The starting design is a nanobody (VHH) against a flagellar protein from Shouchella.

Target sequence: MAELANCQKCGAVFVKNIHSICRSCHEEEERCFQKVNQFLRKRENRSATKQEVVDGTGVSYDMVQTLIRKGRLQLRHFPNLYNICERCKQRTKEPWICHSCREEMKRDLANSEQQSKPAKRIDGEQRSSYRLQETLHKKNE

Starting design: QLQLVESGGGLVQAGGSMRLSCAASRNTALMGMGWHRQAPGKQRELVAKILLTLTDYADSVKGRFTISRDNTKNTVYLQMNSLKVEDTAVYYCAAVDFIEFEEYWGQGTQVTVSS

Predicted complex (target, then binder):
Amino acid sequence: MAELANCQKCGAVFVKNIHSICRSCHEEEERCFQKVNQFLRKRENRSATKQEVVDGTGVSYDMVQTLIRKGRLQLRHFPNLYNICERCKQRTKEPWICHSCREEMKRDLANSEQQSKPAKRIDGEQRSSYRLQETLHKKNE
Amino acid sequence: QLQLVESGGGLVQAGGSMRLSCAASRNTALMGMGWHRQAPGKQRELVAKILLTLTDYADSVKGRFTISRDNTKNTVYLQMNSLKVEDTAVYYCAAVDFIEFEEYWGQGTQVTVSS
């Protein structure tokens, strides 16, 4: 069954689809992508900043940012295009958060799941015995 | 697949308060969660977002709205105080999965603020 929705971009009523924007807005996004892509494929434009892309294509700054966020451009090929990491606010080629912040979040989640575990066996040092001598005689000097 | 279900919307008088909830069908601890709203004929706009403990708000709602999350219940809340007629909109919960680079949206809940 087709359902009606309001376009996220322009507010117009349209038949609901997987893009959440109407056909007209989707086609405009595609036109803008083609302009930006054609501009960046030229060797002399490969190092363009976001503002230089805007100036060279006439595509709005907000639209260029949308294309970058949606991953339509392979940012690793363009040294001066980047996203800002949502966690650390540093430049990144990742869409939302940088790789290091993502790994830190995974570790923090794993540690949080372990924080209420009971203490392990008291003998936890099998061993324990390795370098005791050299550290036992620490002098206060 | 992640499903997001909003609840708590309805009719409220200006100056009143309302709390929205967004229940997720699975763990969202590594996701950025947020609330957006869309009034008829307008663009959908970000209202508030939360990533871990980091929060951010649209200027129009700062000091009046508070986003929070309870990861044990996979639920995100939006506490809305001092409501104004211009806050009238459909409010959508959103999640961004930073591992799979996927965006998820709820169906929306209507908030109507009458004068």

Numbering is sequential along each chain, not by an antibody scheme. All structures and effects on binding are a prediction model's plausible guesses, not measurements.

In CDR3, Val96, Phe98, Ile99 and Phe101 cover the target's Trp96–Ile97 loop and the helix bearing Arg102, Met105 and Lys106. Leu30 of CDR1 meets target Leu109, while Lys49, Leu51 and Leu54 of CDR2 face target Glu86 and Arg87. Framework residues Gln38, Gln43 and Arg44 lie along target Cys7 to Lys9.

## Step 1: F98P

F98P replaces a CDR3 ring that rests on target Trp96, Ile97 and Met105. After the replacement, predicted affinity is lower, and the starting design remains the incumbent, the best so far. The model cannot place the variant reliably. Proline may bend the loop away from this hydrophobic patch.

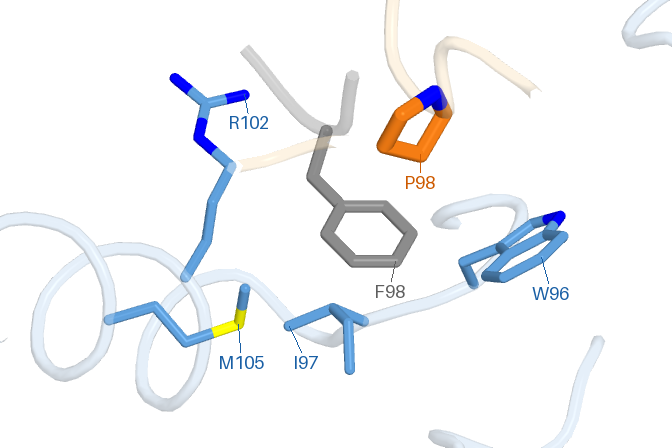
F98P, with the old side chain gray, the new one orange, and target Trp96, Ile97, Arg102 and Met105 blue. Throughout, dashed lines are the polar contacts of just the one model drawn; the description keeps to bonds found in a majority of the models.

## Step 2: L30I

L30I reshapes the CDR1 side chain that touches target Leu109. It seems to diminish predicted affinity and is dropped. No dependable pose emerges, but isoleucine branches closer to the backbone and may fit less easily against the target helix.

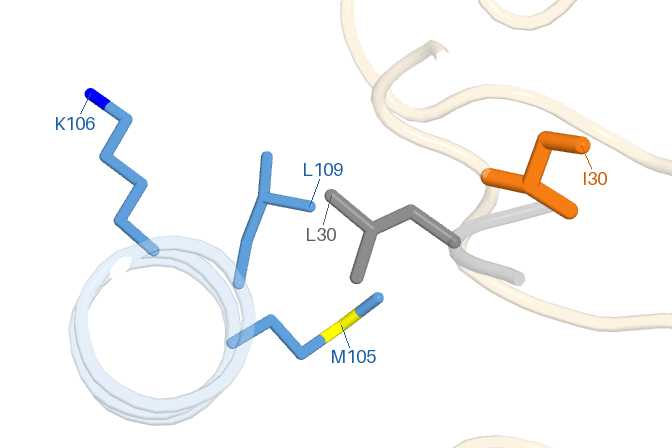
L30I beside target Met105, Lys106 and Leu109.

## Step 3: L30Y

L30Y puts an aromatic ring in place of the same leucine next to target Leu109. After L30Y, the binder likely binds tighter in the model, and the variant becomes the incumbent. Tyr30 spans target Asp108, Leu109 and Ser112, and binder Ile99 gains a backbone hydrogen bond to target Arg102. A broad ring with a polar tip plausibly suits this partly polar helix face.

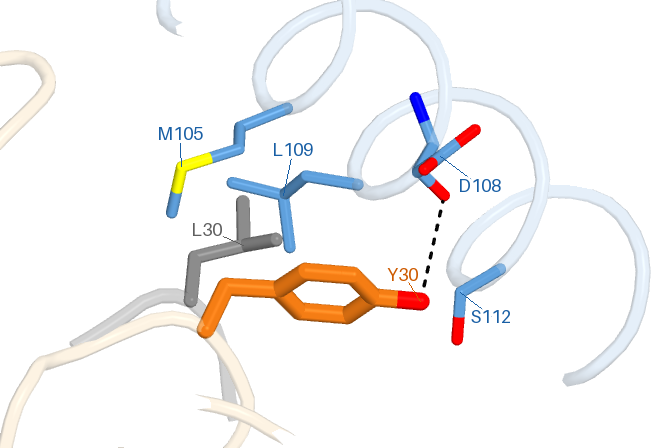
L30Y with target Met105, Asp108, Leu109 and Ser112, the old binder overlaid on the new pose.

## Step 4: F98V

F98V shrinks binder Phe98, which now contacts target Glu86, Trp96 and Ile97 and makes a backbone hydrogen bond to Arg102. For this variant, modelled binding probably deteriorates sharply, so Phe98 stays. The variant's placement is uncertain. With its present neighbours, valine may leave too much of the patch uncovered.

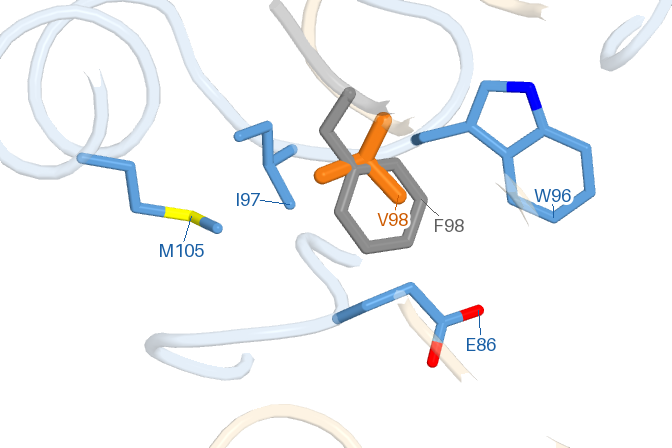
F98V among target Glu86, Trp96, Ile97 and Met105.

## Step 5: V96A

V96A trims the CDR3 valine that leans on target Trp96. Predicted affinity falls far below the incumbent's, and Val96 is retained. There is no trustworthy pose to inspect, though the lost methyl groups presumably help bury the tryptophan ring.

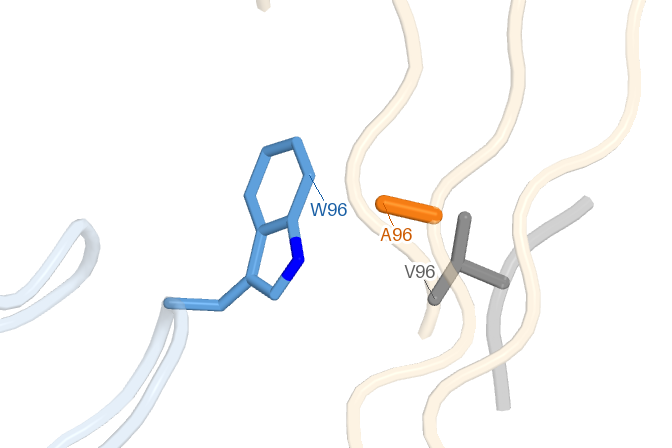
V96A next to target Trp96.

## Step 6: G32L

G32L adds a side chain at a CDR1 position with no consistent target contact. It seems to enhance predicted affinity and joins L30Y in the incumbent. Leu32 reaches target Glu86 and Trp96, probably filling empty space. As the binder shifts, Tyr30 and Phe98 both pick up target Met105, while giving up target Ser112 and Glu86, respectively.

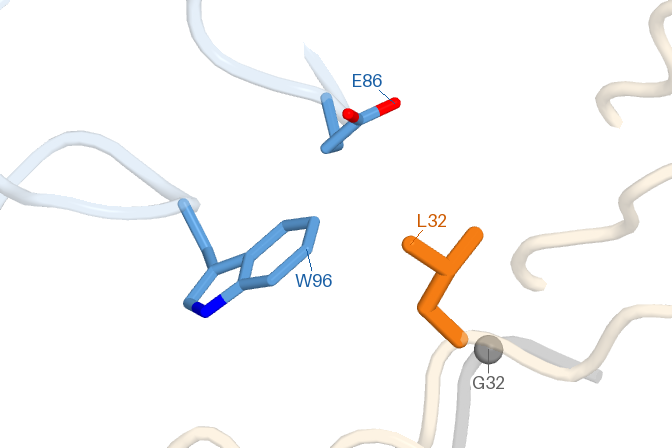
G32L with target Glu86 and Trp96.

## Step 7: K49N

K49N removes a CDR2 charge that forms a salt bridge with target Glu86 but also sits near the like charge of target Lys89. After K49N, the binder is expected to bind much more loosely, so Lys49 stays. The model settles on no clear pose. Losing the salt bridge likely costs more than easing the repulsion returns.

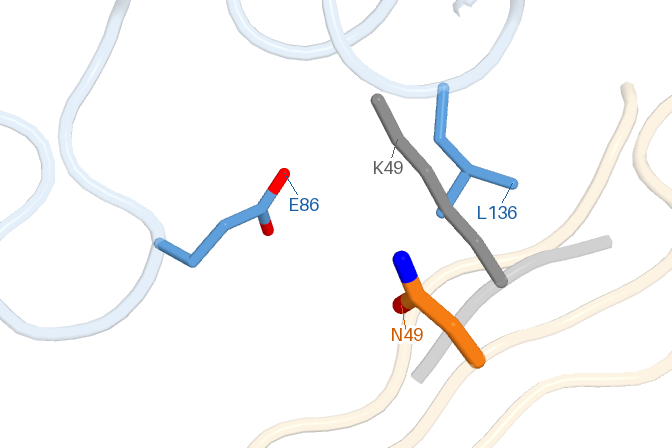
K49N with target Glu86 and Leu136.

## Step 8: F98Y

F98Y adds a hydroxyl to binder Phe98, which lies against target Trp96, Ile97 and Met105 and has a backbone hydrogen bond to Arg102. For this variant, computed binding probably deteriorates a great deal, and the incumbent stands. Tyr98 keeps those contacts in a shifted pose, and binder Glu100 reaches target Leu136. The contacts do not explain the loss, although burying a hydroxyl could be costly.

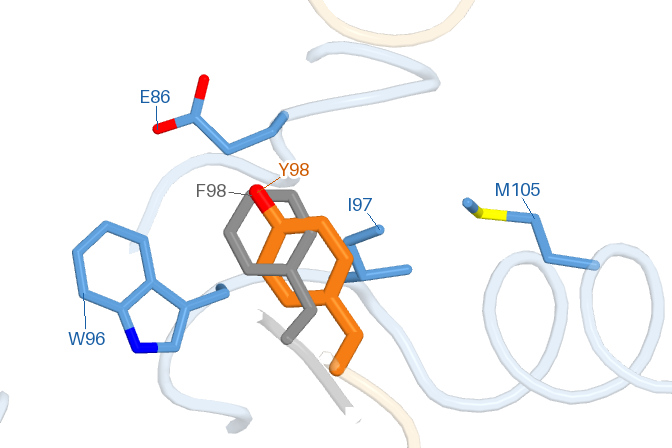
F98Y among target Glu86, Trp96, Ile97 and Met105.

## Step 9: F98V

F98V, now alongside Leu32, removes the same ring from target Trp96, Ile97 and Met105. Predicted affinity rises relative to the incumbent, and the replacement is carried forward. Val98 keeps that packing but loses the backbone hydrogen bond to target Arg102. The binder resettles, with Gln43 hydrogen bonding to target Lys9 and Ile99 touching target Met105.

Only G32L separates this variant from the one in step 4. Leu32 may supply enough bulk near target Glu86 and Trp96 that a smaller residue now fits better at binder position 98.

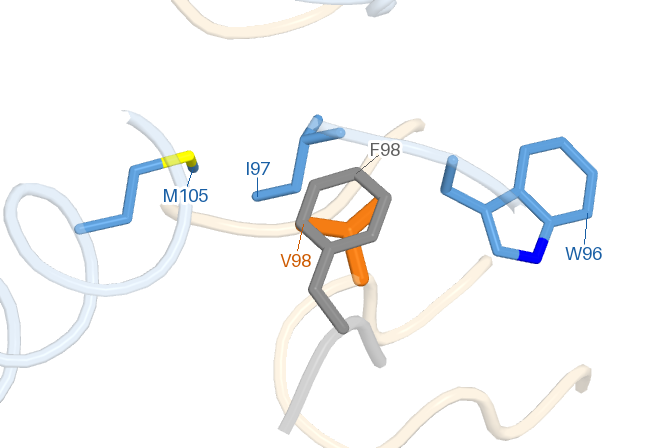
F98V against target Trp96, Ile97 and Met105.

## Step 10: L52G

L52G deletes a CDR2 side chain that rests on target Arg87. After L52G, predicted affinity is about the same, and the incumbent keeps Leu52. The pose moves and Gly52 makes no lasting contact, suggesting that this leucine contributes little.

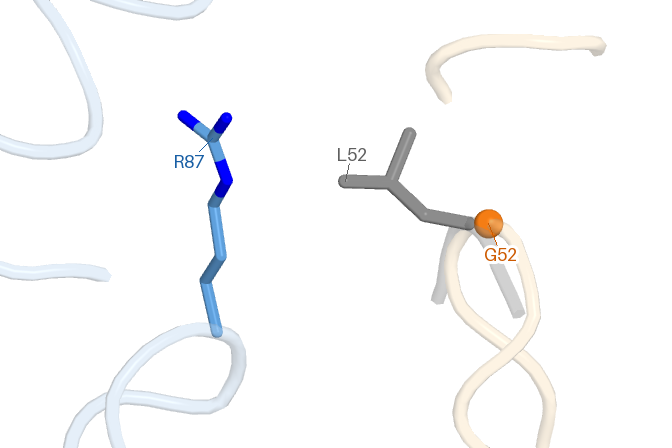
L52G beside target Arg87.

## Step 11: I99L

I99L alters a CDR3 residue that touches target Met105 and Lys106 and has a backbone hydrogen bond to Arg102. It seems to leave predicted affinity intact, and the incumbent is unchanged. In an adjusted pose, Leu99 keeps the bond and the contact with target Lys106, and lies against Arg102 instead of Met105. Either aliphatic shape apparently serves.

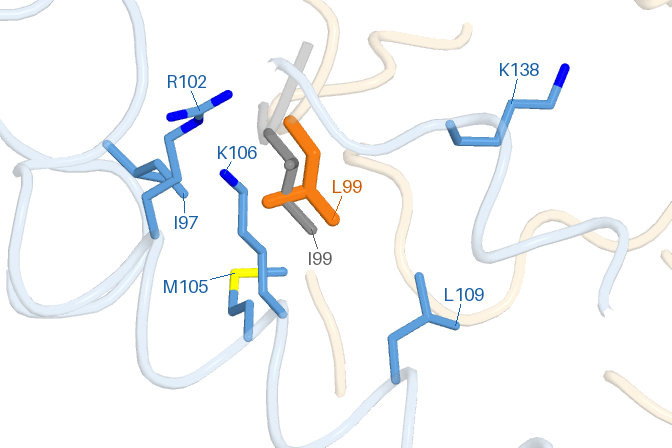
I99L with target residues including Arg102, Met105 and Lys106.

## Step 12: V98R

V98R introduces a long, charged side chain where valine meets target Trp96, Ile97 and Met105. After V98R, the binder likely binds far more loosely in the model, so Val98 stays. No convincing pose is found. Arginine is probably too large and polar for this patch.

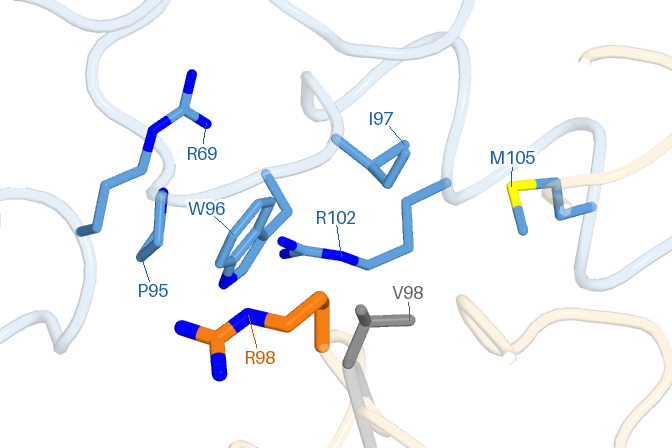
V98R with target residues including Trp96, Ile97, Arg102 and Met105.

## Step 13: L32F

L32F enlarges the CDR1 residue lying against target Glu86 and Trp96. For this variant, modelled binding probably deteriorates severely, and Leu32 is kept. Phe32 touches the same residues, but binder Gln43 loses its hydrogen bond to target Lys9 and binder Ile99 leaves target Met105. The rigid ring may overfill a space that suits leucine.

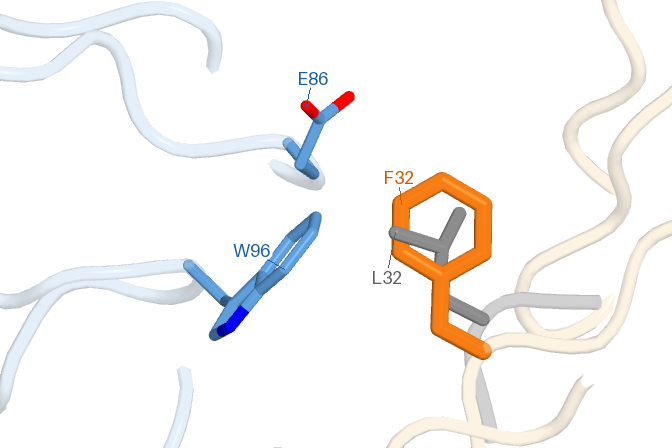
L32F with target Glu86 and Trp96.

## Step 14: L51H

L51H places a polar ring where a CDR2 leucine nestles against target Glu86 and Arg87. Predicted affinity falls steeply relative to the incumbent, which stands. His51 retains only target Arg87. The binder moves, losing Gln43's hydrogen bond to target Lys9 and Leu54's contact with target Arg87. Leucine probably better matches the nonpolar stems of the charged target side chains.

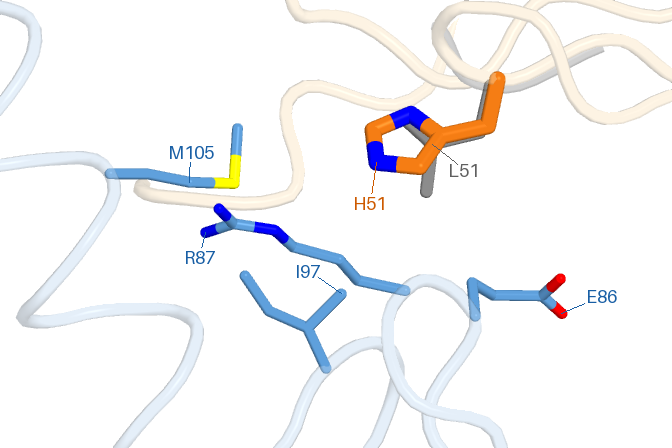
L51H with target Glu86, Arg87, Ile97 and Met105.

## Step 15: L51N

L51N swaps that leucine on target Glu86 and Arg87 for a small amide. After L51N, predicted affinity is much lower, and Leu51 stays. Asn51 hydrogen bonds to the backbone of target Glu86, and in the altered pose binder Gln38 touches target Gln8. The Gln43 bond and Leu54 contact are again lost. The new hydrogen bond apparently cannot make up for leucine's packing.

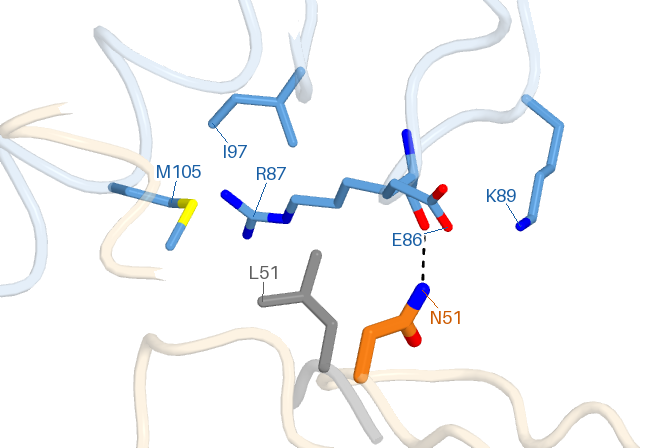
L51N with target residues including Glu86, Arg87 and Lys89.

## The final design and what the target favors

The best design carries L30Y, G32L and F98V. It is predicted to bind far better than the start, with moderate confidence in the modelled interface.

Final design: QLQLVESGGGLVQAGGSMRLSCAASRNTAYMLMGWHRQAPGKQRELVAKILLTLTDYADSVKGRFTISRDNTKNTVYLQMNSLKVEDTAVYYCAAVDVIEFEEYWGQGTQVTVSS

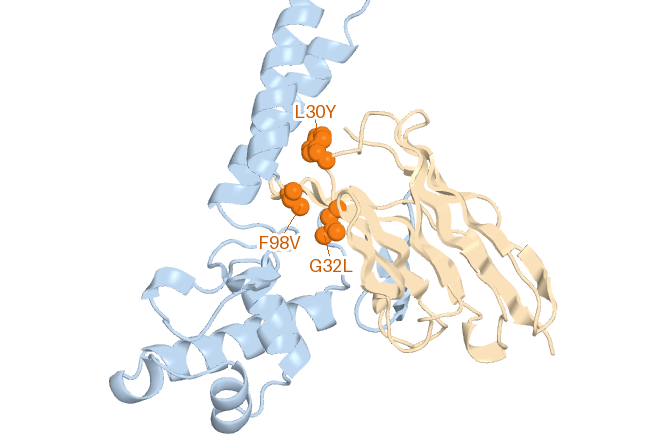
The final complex, with the target pale blue, the binder pale orange and side chains that differ from the start as orange spheres.

The predictions favor closely fitted hydrophobic side chains around target Trp96, Ile97 and Met105, supplied by binder Leu32, Val96 and Val98. Their sizes need choosing together, since valine beats phenylalanine at 98 with Leu32 but not with Gly32. Along the target helix, they favor tyrosine at binder position 30 and accept isoleucine or leucine at 99.

At target Glu86 and Arg87, they favor binder Lys49 for its salt bridge and Leu51 for nonpolar packing, while Leu52 appears dispensable. Framework Gln38, Gln43, Arg44 and Trp105 contact target Cys7 to Lys9, but their preferences are untested.

In the binder, the predictions argue against proline, tyrosine or arginine at 98, isoleucine at 30, phenylalanine at 32, trimming Val96, losing the charge at 49, and polar replacements for Leu51.